# Mutating a minibinder against a Rhodocyclales winged helix-turn-helix protein

The target was a winged helix-turn-helix domain-containing protein from Rhodocyclales, possibly a single domain of it.

Target sequence: MSAQVTFEARQAPADSAYPRCSSVKGRVLAALLRGESITHLDCWRRFSSSRLSHHIYMLRAVGWPIDCTEEPVPTSDGRTAIIGRYSLPQSAIGEAGEGGQRYAGLLL

Starting binder: EYLLYLIFRALDKGTRETAEEAYRTARERGDEEAARVMEFYIRAGMGFKEERARERFYDSLDPLVRRLMRERAQ

This is the structural model for those sequences.
């Protein structure tokens, strides 16, 4: 149906947009696809990586529309810091479809 | 602890202003390791197109983050 020519191929990520699932970059993407959000602290704790900003840059470069929201975090010295929290919008998770859900471990 | 978050913010923003704030804060605290790491980040242009420079940076960043995370947990 030509009227339903959507940009699903353009909106749905190509297979090449998915890193190896065992890589840190891939594990970050999998978490985002599960609807989780990730800070630098999370990436260090879960994946022992200080490279989150680079992982996010590479994922964005292949088309993932990853958002970053800034949030205040109190520090023990009484100051307030700002930390970035990365997430995928729900529409992007939906556009990844079953392939994204399988990558994230939500479907077989 | 505050220094750790400034470093992360500089990495997230990739701007000279945020990187210099982290550098200045490291100097004020006498944290020479953090100051060297942030100085390299600033001098390397904060975008790291060359893989070797990027790897050198993260080789120095990892132990710094490990130390600062340990201090934060105290």
């Amino acid at each position: 149906m030509s009227a339903q020519v959507t940009f699903e191929a353009r909106q749905a990520p190509a297979d090449s947009a998915y890193p190896r699932c065992s890589s840190v970059k891939g594990r970050v993407l999998a978490a985002l696809l599960r609807g989780e959000s990730i800070t630098h602290l999370d990436c260090w704790r879960r994946f022992s990586s200080s490279r989150l900003s680079h992982h996010i840059y590479m994922l964005r470069a292949v088309g993932w529309p990853i958002d970053c929201t800034e949030e205040p975090v109190p520090t023990s010295d009484g100051r307030t810091a700002i930390i970035g929290r990365y997430s995928l919008p729900q529409s992007a998770i939906g556009e990844a479809g079953e392939g994204g859900q399988r990558y994230a471990g939500l479907l077989l | 602890e505050y220094l750790l978050y400034l470093i992360f913010r500089a990495l997230d923003k990739g701007t000279r202003e945020t990187a210099e704030e982290a550098y200045r804060t490291a100097r004020e605290r006498g944290d020479e390791e953090a100051a060297r790491v942030m100085e390299f980040y600033i001098r390397a242009g904060m975008g790291f197109k060359e893989e070797r420079a990027r790897e050198r940076f993260y080789d120095s960043l990892d132990p710094l983050v490990r130390r600062l995370m340990r201090e934060r947990a105290q």

All structures and outcomes here were computed, with each predicted complex judged at its interface, and none was measured.

## Trial 1: L4I, R9Y, R54A and R72A

Together, L4I, R9Y, R54A and R72A ranked worse than the starting design, the first baseline. In binder helix 1, Y9 replaced a salt bridge to target E70 with a hydrogen bond and packing, while I4 lost a faint contact with target L41. In helix 4, the alanines removed positive charges near target R51 and R45, but A54 also gave up contact with target H54. No single mutation could be blamed.

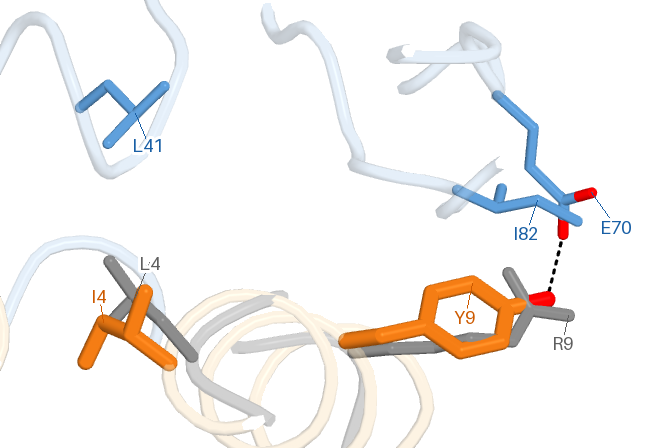
R9Y and L4I near target L41, E70 and I82, with old side chains gray, new ones orange and target residues blue. These views use one predicted model apiece and draw its polar contacts as dashes; the text goes by what most predictions agree on, which may be fewer bonds.

## Trial 2: D12L

D12L was predicted to be harmless, with no gain, and was not kept. The helix 1 aspartate had hydrogen-bonded to target H40 and Y86. Leucine instead lay against target C68, E70, G84 and Y86, so nonpolar contact may have compensated for the lost bonds.

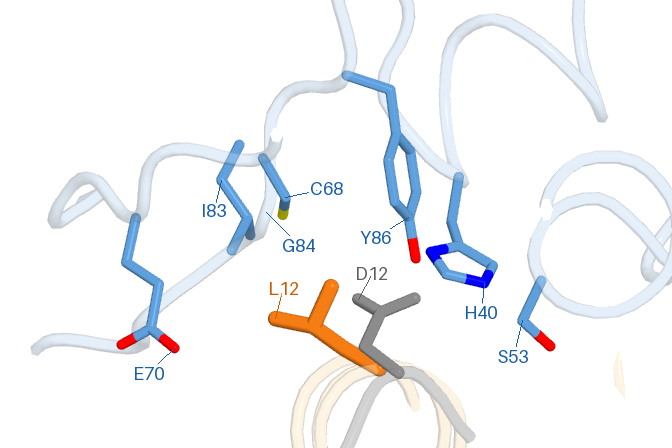
D12L with target H40, C68, E70, G84 and Y86.

## Trial 3: E1N, F8L, E55Q and D62R

Combining E1N, F8L, E55Q and D62R ranked far worse, and the binder could not be placed reliably. In the baseline, E1 had hydrogen-bonded to target S76, F8 had rested on H40, E55 had paired with R51 and D62 had hydrogen-bonded to S50. Losing two acids and adding an arginine near target R51 may have been unfavorable, but the effects could not be separated.

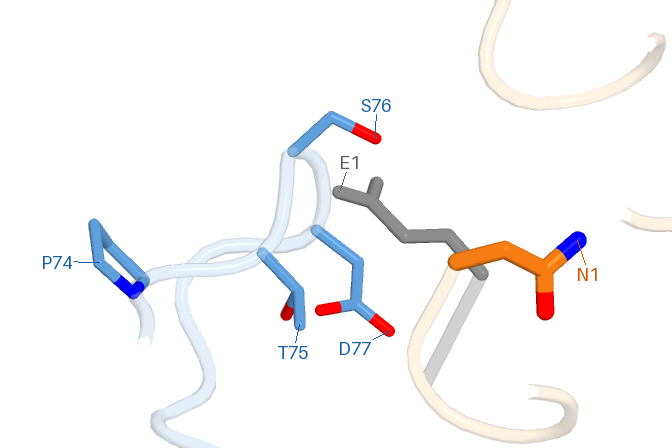
E1N overlaid on the earlier pose, near target T75 and S76.

## Trial 4: E1M, L4N, F8Y and R72L

The set E1M, L4N, F8Y and R72L was far inferior by the score. Methionine lacked the carboxylate that binder E1 had offered target S76, while N4 and Y8 added polar groups at positions that had faced target L41 and H40. L72 removed a charge near target R45. With no trustworthy predicted arrangement, the cause remained open.

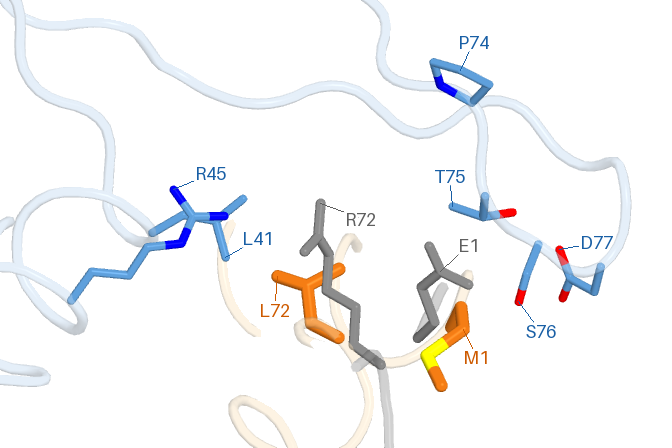
E1M and R72L overlaid on the earlier pose, near target R45, T75 and S76.

## Trial 5: Y2F, Y5H, L61F and M69L

Y2F, Y5H, L61F and M69L together ranked far worse, again leaving the binder's placement uncertain. Binder Y5 had spread across target L41, V73, T75, A81 and I83, a largely nonpolar patch that histidine might cover poorly. However, Y2 had also touched target T75, R79 and A81, L61 had met S50, and M69 had met L41 and W44, so any of the changes could have mattered.

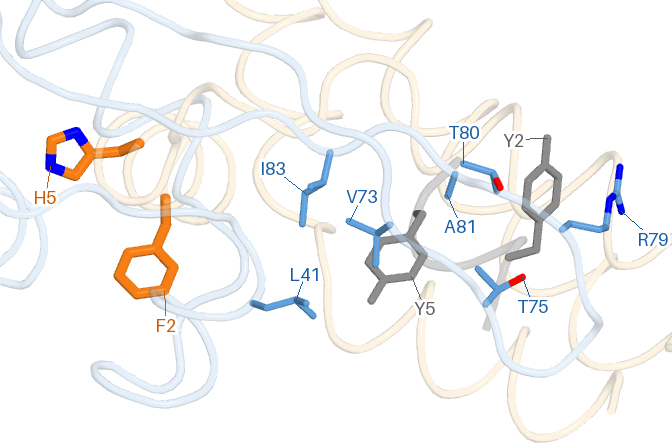
Y5H and Y2F overlaid on the earlier pose, near target L41, V73, T75, R79, A81 and I83.

## Trial 6: D12E

D12E left the ranking essentially unchanged and was dropped. The longer acid gave up the hydrogen bonds to target H40 and Y86, but leaned against H40 and I83 and bonded to the G84 backbone. This looked like another even exchange.

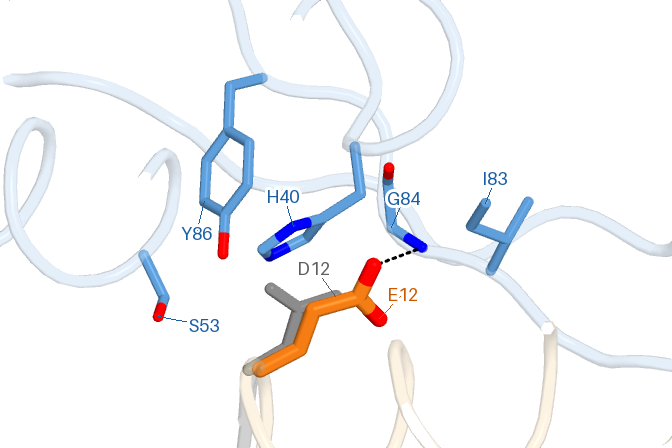
D12E with target H40, I83, G84 and Y86.

## Trial 7: R9Y, E39R, G47R and P63E

With R9Y, E39R, G47R and P63E, the design ranked better and became the baseline. Y9 again traded the salt bridge to target E70 for a hydrogen bond and packing, and kept contact with I82. Binder R47, in a loop, grazed target Y57, while R39 and E63 made no lasting contact. Binder D62 gained contact with target W44 and the S50 backbone. Since R9Y had also appeared in a losing set, the credit belonged only to the combination.

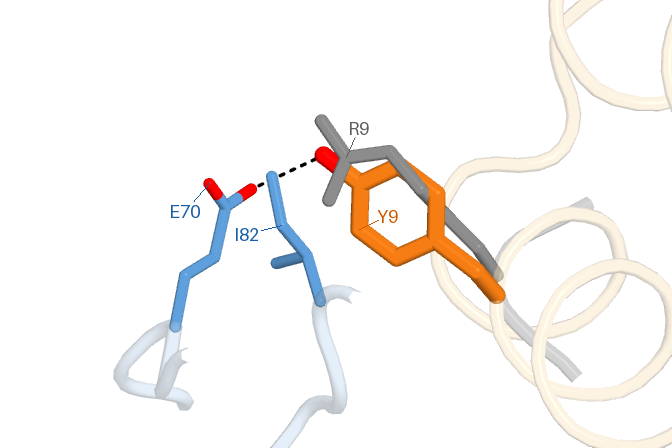
R9Y beside target E70 and I82.

## Trial 8: V65N

V65N made the modelled interaction much weaker. In binder helix 4, asparagine still touched target W44, as valine had, and added a hydrogen bond to S50, but binder L11 lost contact with target H40. One new bond may not have repaid the cost of burying an amide beside the tryptophan.

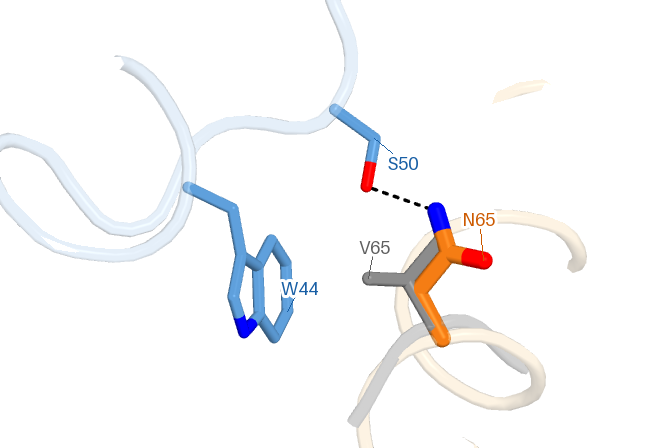
V65N beside target W44 and S50.

## Trial 9: V65L

V65L was also predicted to be very harmful, despite staying nonpolar and in contact with target W44. Binder L11 lost target H40, and binder R54 and Y58 lost H54, although new contacts formed elsewhere. Asparagine and leucine both extend farther than valine, so their shared problem may have been a shape that unsettled the interface.

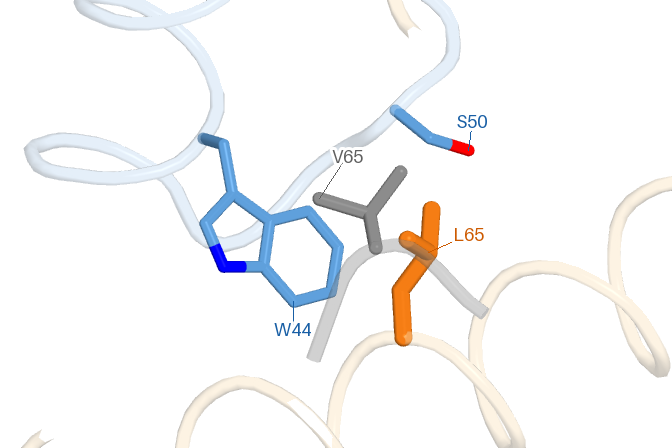
V65L beside target W44 and S50.

## Trial 10: E55D

E55D made no real difference to the ranking, and the baseline stayed. Both acids formed a salt bridge from binder helix 4 to target R51, whose flexible side chain presumably accommodated the shorter partner.

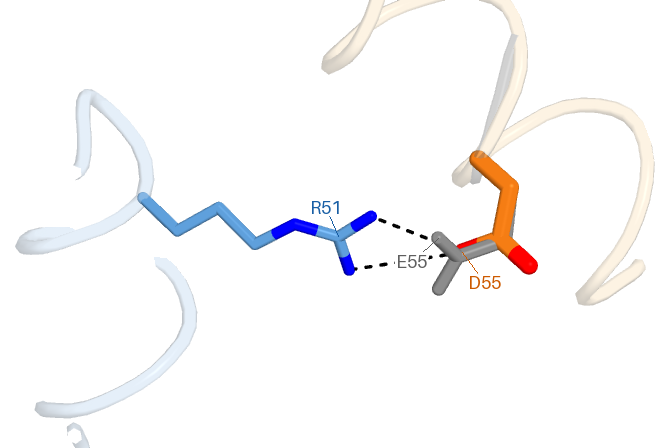
E55D with target R51.

## Trial 11: K13G

K13G ranked worse. The binder lysine had formed a salt bridge with target E70, which glycine could not replace. That probably mattered, though glycine may also have destabilized helix 1.

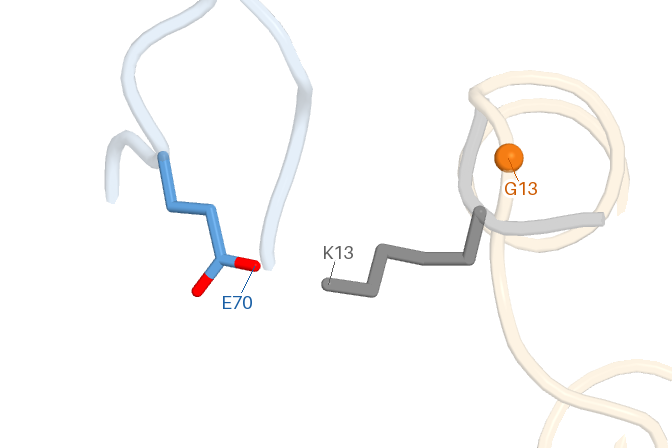
K13G with target E70.

## Trial 12: R54L

R54L was predicted to be helpful and was carried forward. The helix 4 arginine had lain against target H54, whereas leucine only brushed H54 and R51. With no firmer contact to explain the gain, a plausible reason was removing positive charge near target R51, a pairing seen in the starting design.

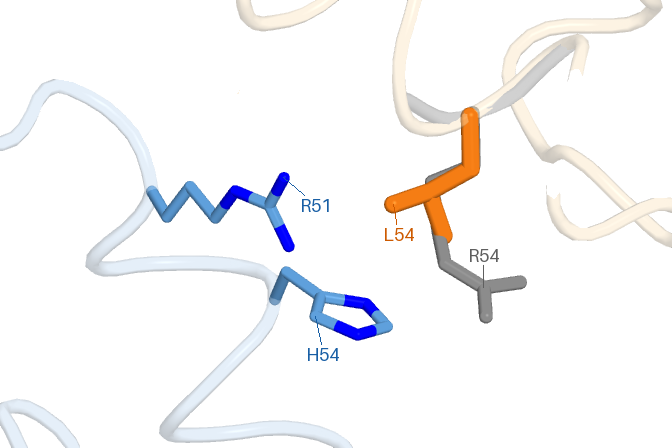
R54L near target R51 and H54.

## Trial 13: F8L

On its own, F8L was far inferior by the score. Leucine in binder helix 1 still touched target H40, while binder D62 lost contact with target W44. The contacts did not fully explain so large a drop, though a flat aromatic ring may have fitted the histidine better.

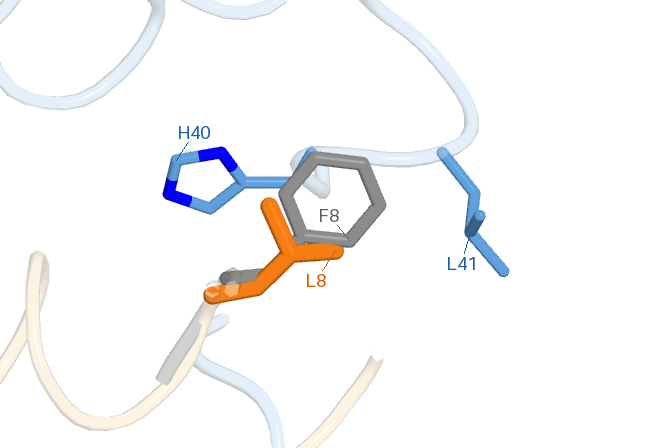
F8L near target H40 and L41.

## Trial 14: D12L

Repeated on the newer baseline, D12L again ranked about level and was not kept. Hydrogen bonds to target H40, Y86 and the G84 backbone gave way to nonpolar contact with C68, G84 and Y86. Binder L11 also lost contact with target H40, so that loss alone did not necessarily carry a penalty.

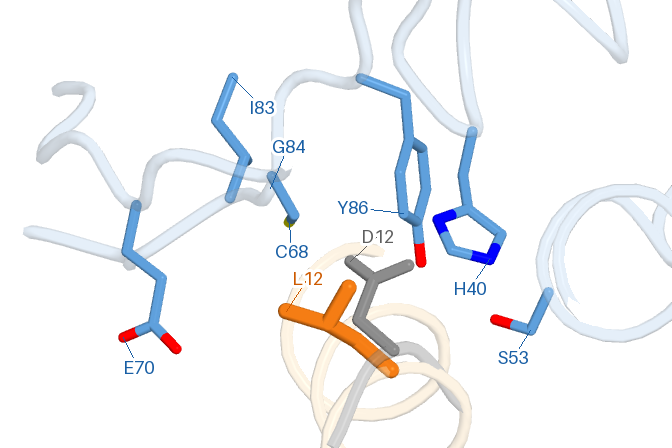
D12L with target H40, C68, G84 and Y86.

## Trial 15: Y58R

The modelled interaction became much weaker with Y58R. The helix 4 tyrosine had covered target S50, R51 and H54, whereas arginine retained only R51 and brought a like charge close to it. Binder L11 and D12 lost contacts too. Repulsion and the missing ring probably both contributed.

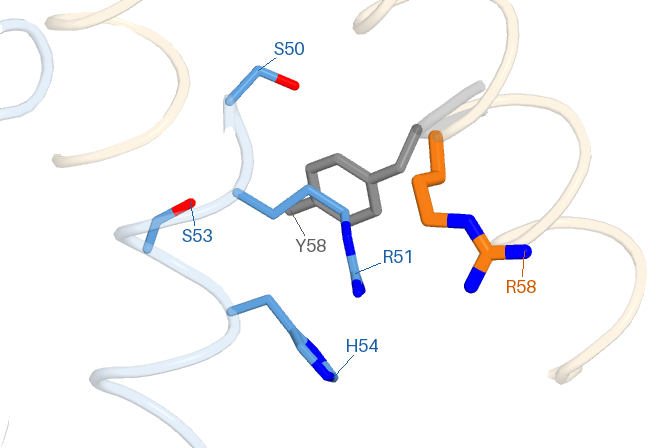
Y58R near target S50, R51 and H54.

## Trial 16: Y2E

Y2E was superior by the score and joined the baseline. The tyrosine, in the binder's N-terminal loop, had rested against target T75, R79 and A81, yet glutamate made no persistent contact. The contacts therefore did not explain the gain. A longer-range attraction to target R79 was possible, but no salt bridge appeared.

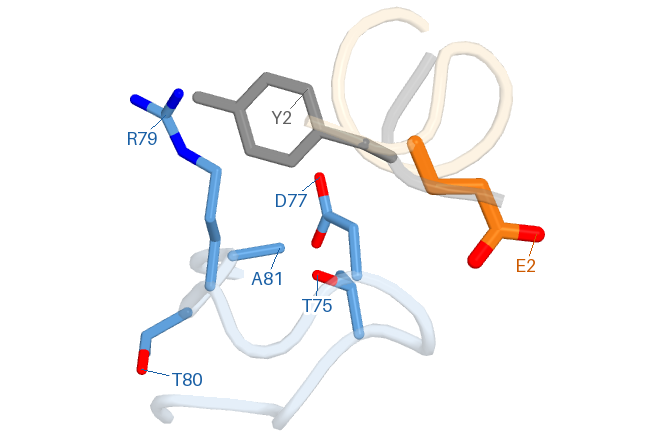
Y2E near target T75, R79 and A81.

## Trial 17: L54W

L54W ranked worse. Tryptophan lost even leucine's light contacts with target R51 and H54, although binder D59 gained a salt bridge to R51. Both side chains are uncharged, so the difference may have come from a bulky ring that found no place against the target.

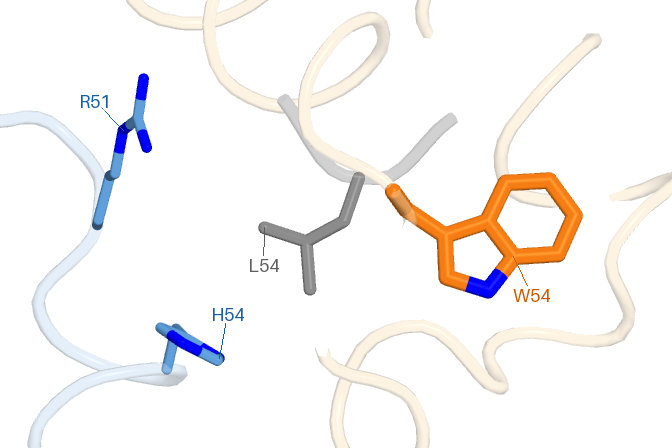
L54W near target R51 and H54.

## Trial 18: L11Q

L11Q was predicted to be strongly harmful. Both side chains in binder helix 1 touched target H40, so the contacts offered little explanation. Glutamine may have left a polar group unsatisfied where leucine supplied nonpolar surface.

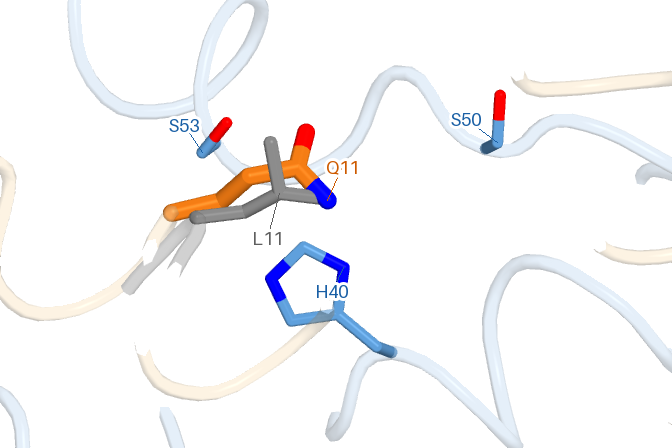
L11Q near target H40, S50 and S53.

## The final design

The best design carried Y2E, R9Y, E39R, G47R, R54L and P63E. It ranked far better than the start, and its interface was predicted with confidence.

Final binder: EELLYLIFYALDKGTRETAEEAYRTARERGDEEAARVMRFYIRAGMRFKEERALERFYDSLDELVRRLMRERAQ

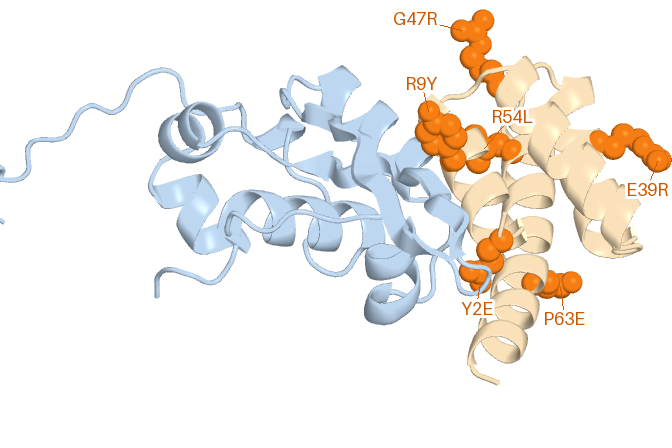
The final complex, with the target pale blue, the binder pale orange and side chains that differ from the start as orange spheres.

## What the target wants from a binder

The predictions favored an interface carried by binder helices 1 and 4. The clearest preferences were phenylalanine at 8 and leucine at 11 against target H40, tyrosine at 58 across target S50, R51 and H54, and compact valine at 65 against target W44. Binder Y5, on the nonpolar patch around target L41 and I83, and Y9, D62 and M69 also contributed contacts, but were never varied alone.

Charge preferences were local. The predictions favored lysine at binder position 13 opposite target E70, accepted either acid at 55 opposite target R51, and preferred a medium-sized nonpolar residue at 54. Position 12 tolerated aspartate, glutamate or leucine, and glutamate beat tyrosine at 2 without a direct contact.

The changes to avoid, by these predictions, were arginine near target R51, tryptophan at binder position 54, glycine at 13, longer side chains at 65, a polar replacement at 11 and loss of the ring at 8 or 58.